The starting design is a 64-residue helical minibinder that lays its second and third helices against a LexA family protein from Enterobacteriaceae.

Target sequence: AEFEGKLVTNMRRVPVISWVQAGQFTECRAAEVFSEVDKWVDTSLKIGDNSFALEVKGDSMTNPNGLPTIPEGATVIVDPDAEPRHGKIVIARLDGTNEATVKKLVIDGPQKFLVPLNPRYPNIPINGNCLIIGVVKGVHYEL

Starting binder sequence: MSLREIKERTKEEVGKYLEGSQRRWFERQVDRVFELLDPEDGPRQYLFLMREFGKIALRRALER

The predicted pose of the binder on its target:
């Protein structure tokens, strides 16, 4: 591969979608629906073809005690094909809601939680009450 | 009917109404439910998954 080919193949474009669209991920028809999106972000992350981006609202993932932190206005890159494991930041939709949320997945023996990085917000027990949409693979923030 | 048979039939009977990456994603979610085999949360997670994808499958079956 020539120099130009390597540069092109190192970058991926992912569509920026809404939190409602993320929450309704199960109803996505095809990748072409995402191609109608007006906003895209480029990333060099190794991610699956079905990856997308979300712009963070609110401060539930703003960690006053250090890292990791995901401040309001950051863009998260989400891979729905990545395996959700303890300690990963995930996109999930709770039963009875229509918008996705971003939280840390915590597994402690038989107990599982969705944990905001901001301790002012409550942990949410997982007990068959949510769908894990995908795993956050990266956070982009522009000043 | 064994758990393995239930898993495979779920993937086939619902999955046949799903396409491409949606089907693959669904099948992986089914696999996760049966791999964990949590006696309290497993059935709830299974029913939640069926509710989400079952409505899609029914809609598409009616369109056929």
């Amino acid at each position: 591969a020539e120099f130009e080919g390597k540069l092109v193949t190192n970058m991926r474009r992912v569509p920026v979608i809404s939190w409602v669209q993320a929450g309704q991920f199960t109803e996505c028809r095809a990748a072409e629906v995402f191609s109608e999106v007006d906003k895209w972000v480029d990333t060099s992350l190794k991610i699956g073809d079905n990856s997308f981006a979300l712009e963070v609202k609110g401060d539930s993932m703003t960690n006053p005690n250090g890292l990791p932190t995901i401040p309001e206005g950051a863009t998260v890159i989400v891979d729905p094909d990545a395996e959700p494991r303890h300690g990963k930041i995930v996109i999930a939709r709770l039963d009875g809601t229509n918008e996705a949320t971003v939280k840390k997945l915590v597994i402690d023996g038989p107990q599982k939680f969705l944990v905001p990085l901001n301790p002012r917000y409550p942990n949410i027990p997982i007990n068959g009450n949510c769908l894990i949409i995908g795993v956050v693979k990266g956070v982009h923030y522009e000043l | 009917m064994s758990l393995r048979e239930i898993k495979e039939r779920t993937k086939e009977e619902v999955g046949k109404y799903l396409e491409g990456s949606q089907r693959r994603w669904f099948e992986r979610q089914v696999d996760r439910v049966f791999e964990l085999l949590d006696p309290e949360d497993g059935p709830r997670q299974y029913l939640f998954l069926m509710r989400e994808f079952g409505k899609i499958a029914l809609r598409r079956a009616l369109e056929r």

From helix 2, the binder's W25 rests among the target's F25, T26, P80, L131 and I133, while its R28 and R32 pair with the target's acidic D81 and E83. From helix 3, the binder's F48 lies against the target's D95 and N129 to L131, flanked by hydrogen bonds and salt bridges. Every structure and binding outcome here is a prediction, and nothing has been measured. Each variant is built on and compared with the baseline, the best design up to that point.

The first variant changes R to N at position 32, in helix 2, and computed binding goes down. The arginine forms a salt bridge with the target's E83 and touches its P84. Asparagine is shorter and neutral, so losing that charge pair is a plausible cause, though the variant cannot be placed reliably.

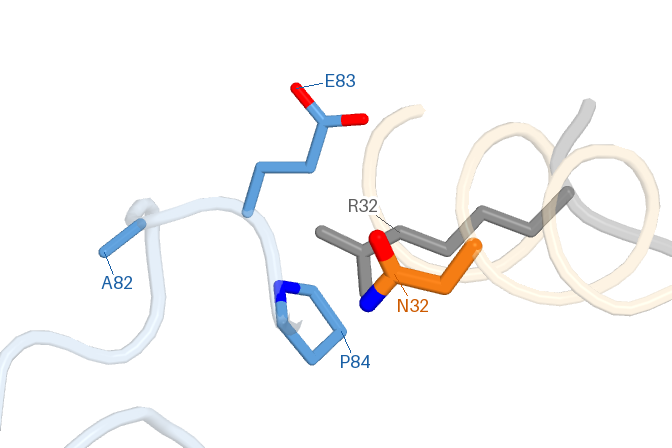
R to N at position 32 beside the target's A82, E83 and P84, with the old side chain gray, the new one orange and target residues blue. Dashes in these pictures mark polar contacts in a single prediction; the discussion ignores those that don't recur across predictions.

With R to H at position 44, in helix 3, the design scores far below the baseline. The arginine hydrogen-bonds to the backbone of the target's N127 and leans on its G128. Histidine may lack the reach to do the same, but the modelled pose is too uncertain to tell.

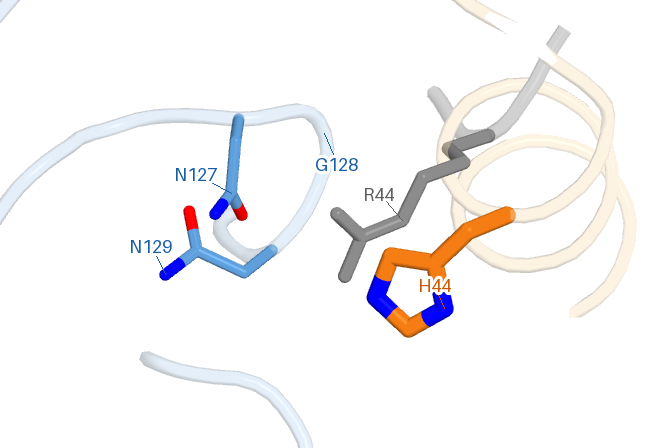
R to H at position 44, overlaid on the baseline pose, near the target's N127, G128 and N129.

Changing W to L at position 25, in helix 2, is expected to reduce affinity sharply. The tryptophan covers a largely nonpolar patch and hydrogen-bonds to the backbone of the target's P80. Leucine offers neither the broad ring nor the donor, and no dependable pose emerges to show which matters.

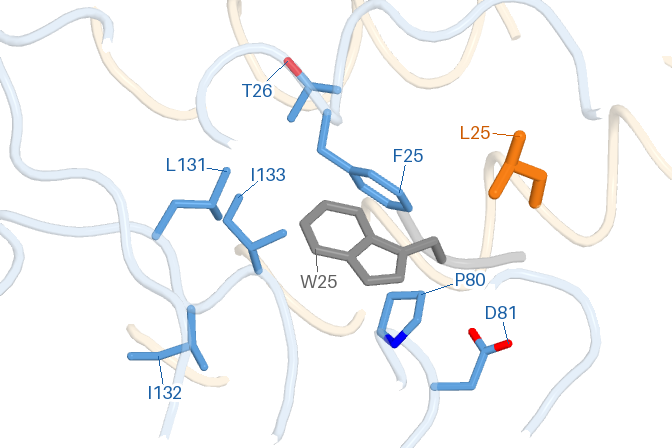
W to L at position 25, overlaid on the baseline pose, with the target's F25, T26, P80, L131 and I133.

The next variant combines R to N at position 32, V to N at position 33, E to R at position 35 and R to H at position 44. Computed binding goes up greatly, and this becomes the baseline. The binder shifts on the target. Where the valine had no lasting contact, N33 lies against the target's L131 and I132 and hydrogen-bonds to the I132 backbone, as an amide can at an exposed strand edge. R35 replaces an unengaged glutamate and takes over the salt bridge to the target's E83. N32 bonds to the backbone of the target's A82, while H44 has no persistent partner.

The mutations at 32 and 44 each hurt alone, so their effects depend on context. The relocated salt bridge may make R32 dispensable, but no single mutation can be credited.

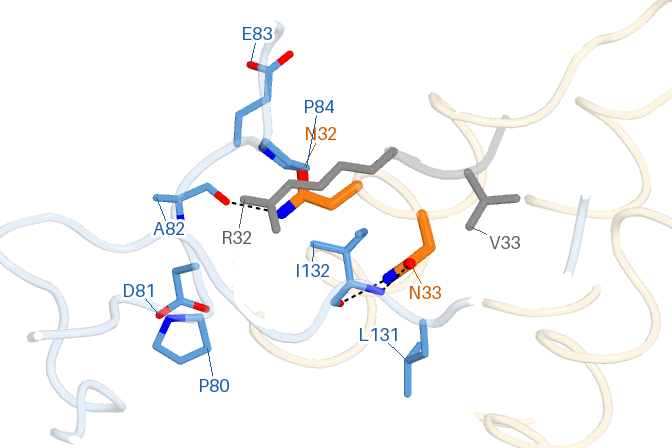
R to N at position 32 and V to N at position 33, with the old binder overlaid on the new pose, near the target's A82, E83, P84, L131 and I132.

Together, Q to R at position 22, N to L at position 33, F to W at position 48 and E to Y at position 52 are far inferior by the score. No trustworthy pose results. The mutations alter a contact with the target's C28, remove the amide that bonds to its I132, enlarge the ring beside its L131 and drop the charge that pairs with its R93. Any of these could contribute.

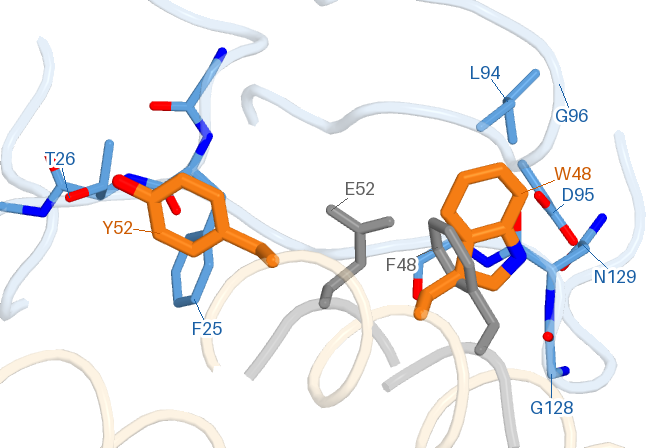
F to W at position 48 and E to Y at position 52, overlaid on the baseline pose, near the target's E27, D95, N129 and C130.

A variant with W to Y at position 25, N to D at position 33, R to T at position 59 and R to Y at position 60 scores well below the baseline. Y25 meets the target's P80 and D81 instead of its F25 to E27 and N50. D33 keeps the bond to the target's I132, but puts a charge beside its nonpolar L131. Late in helix 3, T59 removes a like charge near the target's R29, and Y60 rests on that residue. Any benefit there is outweighed, and the cause cannot be isolated.

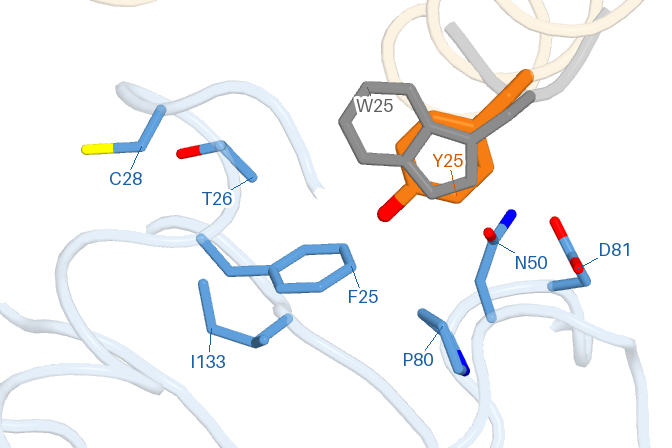
W to Y at position 25, with the target's F25, T26, N50, P80 and D81.

Mutating L to N at position 36, late in helix 2, lowers computed binding. The leucine touches the target's K112 and I132. Asparagine sits by the target's I107 and K112 in a shifted pose, and the binder's N32 loses its backbone bond. A polar amide probably suits these hydrocarbon surfaces less well.

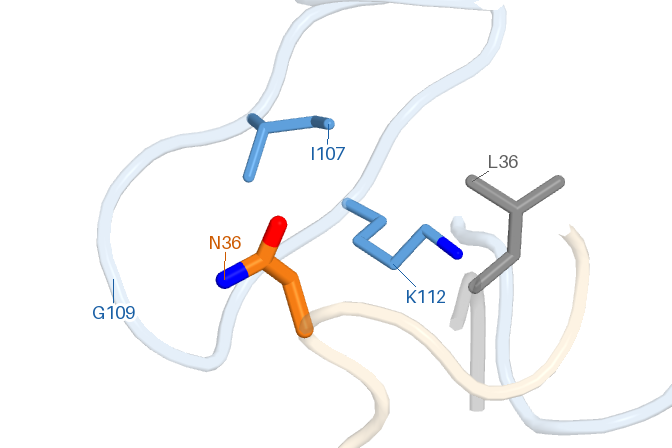
L to N at position 36, with the old binder overlaid on the new pose, near the target's I107, G109 and K112.

Turning R to E at position 35 is expected to reduce affinity. The salt bridge with the target's E83 gives way to two neighboring negative charges. This lone reversal suggests that R35 contributes to the current baseline.

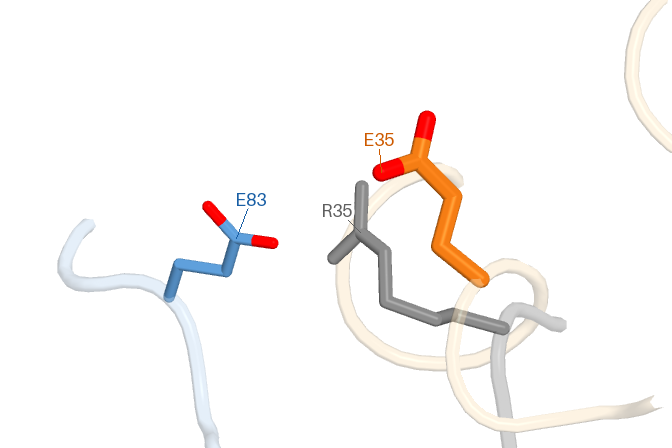
R to E at position 35, beside the target's E83.

Computed binding drops steeply with F to V at position 48, E to K at position 52, F to Y at position 53 and R to Q at position 60, all in helix 3. The pose is unresolved. Likely liabilities are shrinking the ring that spans the target's D95 to L131 surface and putting a positive charge opposite its R93. The variant also adds a hydroxyl near the target's F25 and L131, and alters a residue that only grazes its C28.

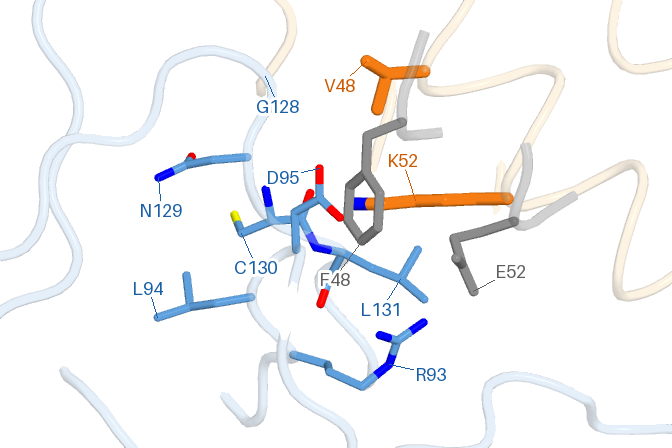
F to V at position 48 and E to K at position 52, overlaid on the baseline pose, with the target's R93, D95, C130 and L131.

With W to V at position 25, the design is superior by the score and becomes the baseline. Valine keeps the contacts with the target's F25 and N50 but gives up its T26 and E27. The binder's Q29 gains a hydrogen bond to the backbone of the target's I133, and its L36 now reaches the target's L105. A compact side chain may let helix 2 settle differently. Leucine failed here in the starting design, so smaller is not a general rule.

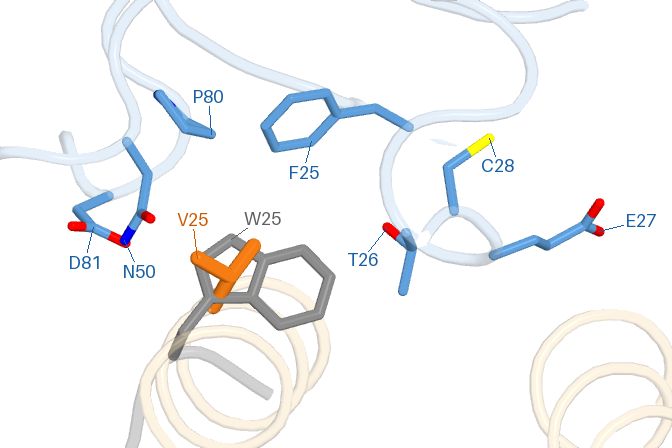
W to V at position 25, with the target's F25, T26, E27 and N50.

Combining N to R at position 33, L to I at position 36, D to S at position 38 and F to Y at position 48 is expected to reduce affinity greatly. The model finds no convincing placement. The baseline residues meet the target's I132, L105, P110 and L131, respectively. A long charged side chain at the strand edge or a hydroxyl on the helix 3 ring could be costly, but the effects cannot be separated.

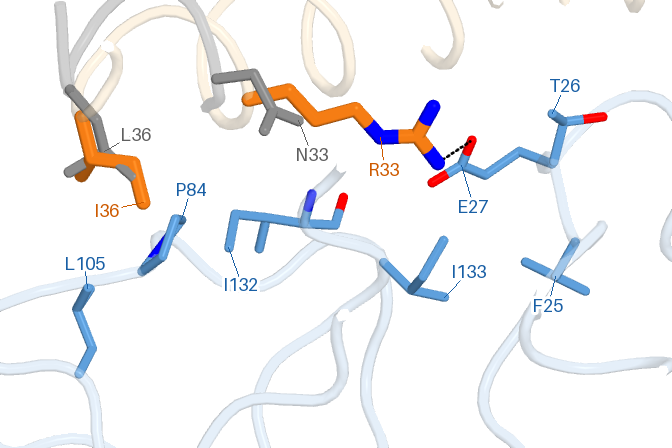
L to I at position 36 and N to R at position 33, near the target's P84, L105, I132 and I133.

Next come L to E at position 36, D to N at position 38, Q to R at position 45 and E to Q at position 63, and computed binding goes far down. E36 leaves the target's L105 and K112, and N38, in the loop between the helices, leaves its P110. Near the binder's C-terminus, Q63 loses a salt bridge to the target's R29. R45 still bonds to the target backbone, at N127 and C130. The combined losses may explain the drop.

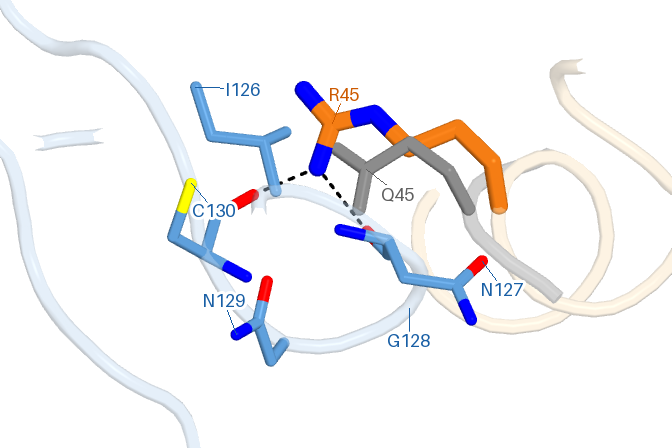
Q to R at position 45, beside the target's loop from I126 to C130.

Shortening E to D at position 52 gives a variant that scores below the baseline. The salt bridge to the target's R93 survives, but the carboxylate now lies near the target's acidic E27 rather than its D95. Contacts also disappear at the binder's L36, D38 and D41. Glutamate's extra length may allow the pairing without disturbing the rest.

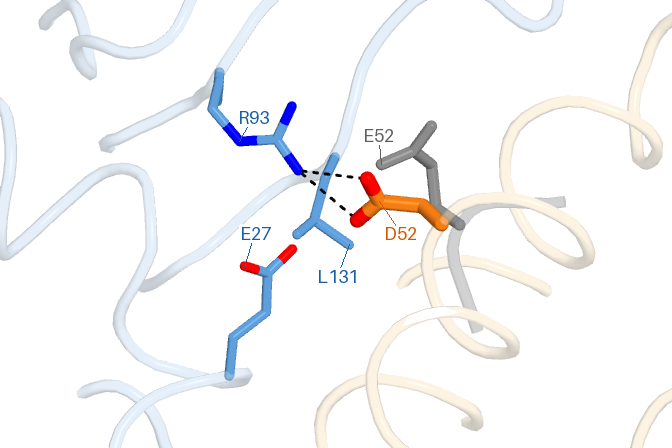
E to D at position 52, with the target's E27, R93 and L131.

Replacing R with F at position 51, in helix 3, is inferior by the score. The arginine pairs with the target's D95, whereas phenylalanine finds no regular partner. A nonpolar ring apparently offers this acidic site nothing in return.

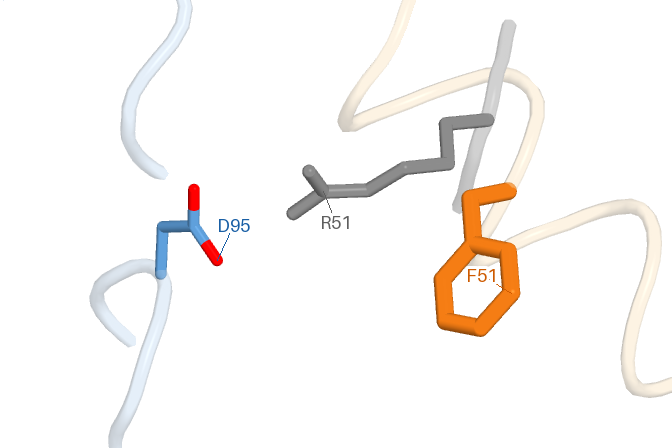
R to F at position 51, beside the target's D95.

For F to G at position 53, computed binding goes up, and the variant becomes the baseline. The ring's contact with the target's L131 is lost, and glycine makes none. Elsewhere, the binder's N33 picks up L131, and its D38 forms a salt bridge with the target's K112. Removing bulk may let the helices reseat, but the local contacts do not explain the gain, and glycine usually destabilizes a helix.

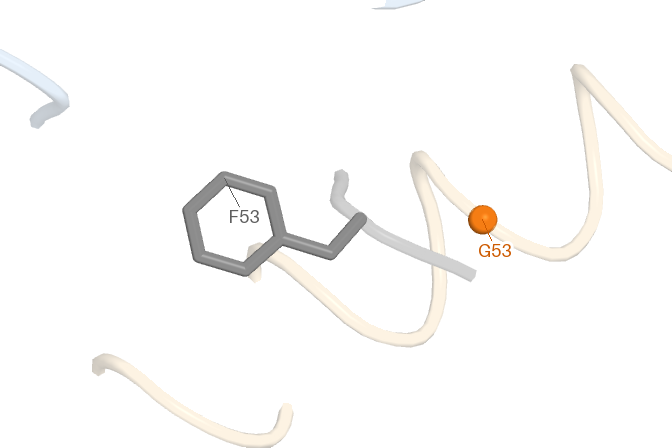
F to G at position 53, with the old binder overlaid on the new pose and no target residue close enough to draw.

Changing I to R at position 56, in helix 3, scores far below the baseline. Isoleucine rests on the target's T26. Arginine gains a salt bridge to the target's E27 but also approaches its positive R93. Repulsion and the lost nonpolar contact probably outweigh the new pair.

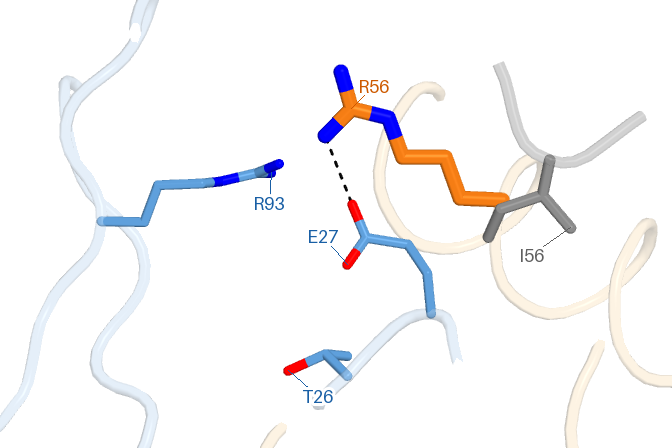
I to R at position 56, with the target's T26, E27 and R93.

With Q to L at position 45, in helix 3, computed binding is about unchanged, and the baseline stays. The hydrogen bond to the backbone of the target's C130 goes, but leucine still touches the target's G128 and bonds to it through its own backbone. The glutamine amide seems replaceable.

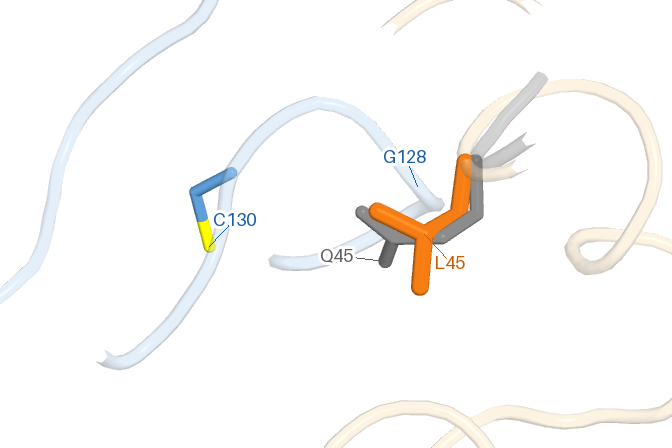
Q to L at position 45, beside the target's G128 and C130.

Mutating N to F at position 33 is expected to reduce affinity. The ring lies by the target's G128 and C130, abandoning its L131 and the backbone bond to its I132. The binder's Q29 also loses its hold on the target's I133. This strand edge appears to prefer a small hydrogen-bonding partner to nonpolar bulk.

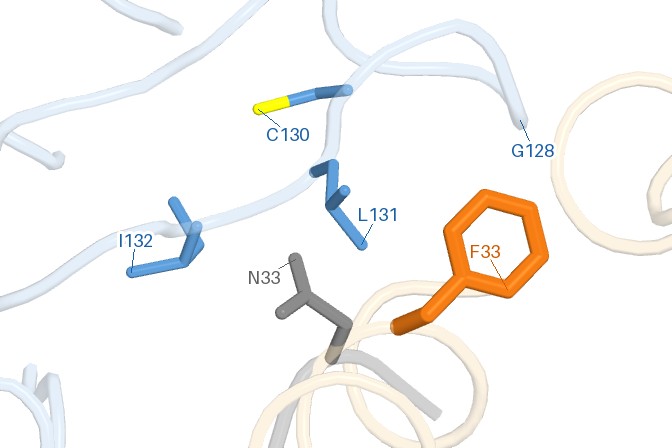
N to F at position 33, with the target's G128, C130, L131 and I132.

The best design overall carries W to V at position 25, R to N at position 32, V to N at position 33, E to R at position 35, R to H at position 44 and F to G at position 53. Its computed binding is far above that of the start, and its interface is predicted with confidence.

Final binder sequence: MSLREIKERTKEEVGKYLEGSQRRVFERQVDNNFRLLDPEDGPHQYLFLMREGGKIALRRALER

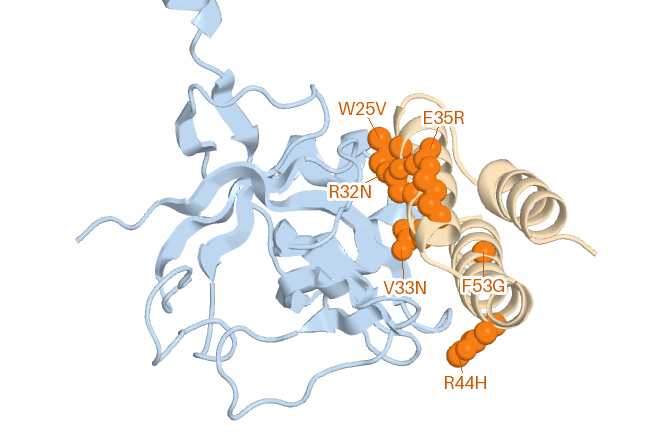
The whole final complex, with the target pale blue, the binder pale orange and side chains that differ from the start as orange spheres.

The predictions favor a binder that follows the target's C130 to I133 strand, with the amides of binder Q29 and N33 bonding to its backbone. They favor nonpolar residues at binder positions 36 and 56, facing the target's L105 and T26. Binder F48 also makes broad contact, though it is only ever mutated alongside other residues. Around this center, charges should be complementary: binder R35 for the target's E83, R51 for its D95 and the full-length E52 for its R93. In the shifted pose, valine at binder position 25 and glycine at 53 score above the original rings, and position 45 accepts glutamine or leucine.

The predictions disfavor a bulky ring at binder position 33, an acid at 35, a polar residue at 36, loss of the positive charge at 51, and an arginine at 56 that approaches the target's R93. These preferences depend on the pose, since mutations that score poorly alone can belong to a combination that scores far better.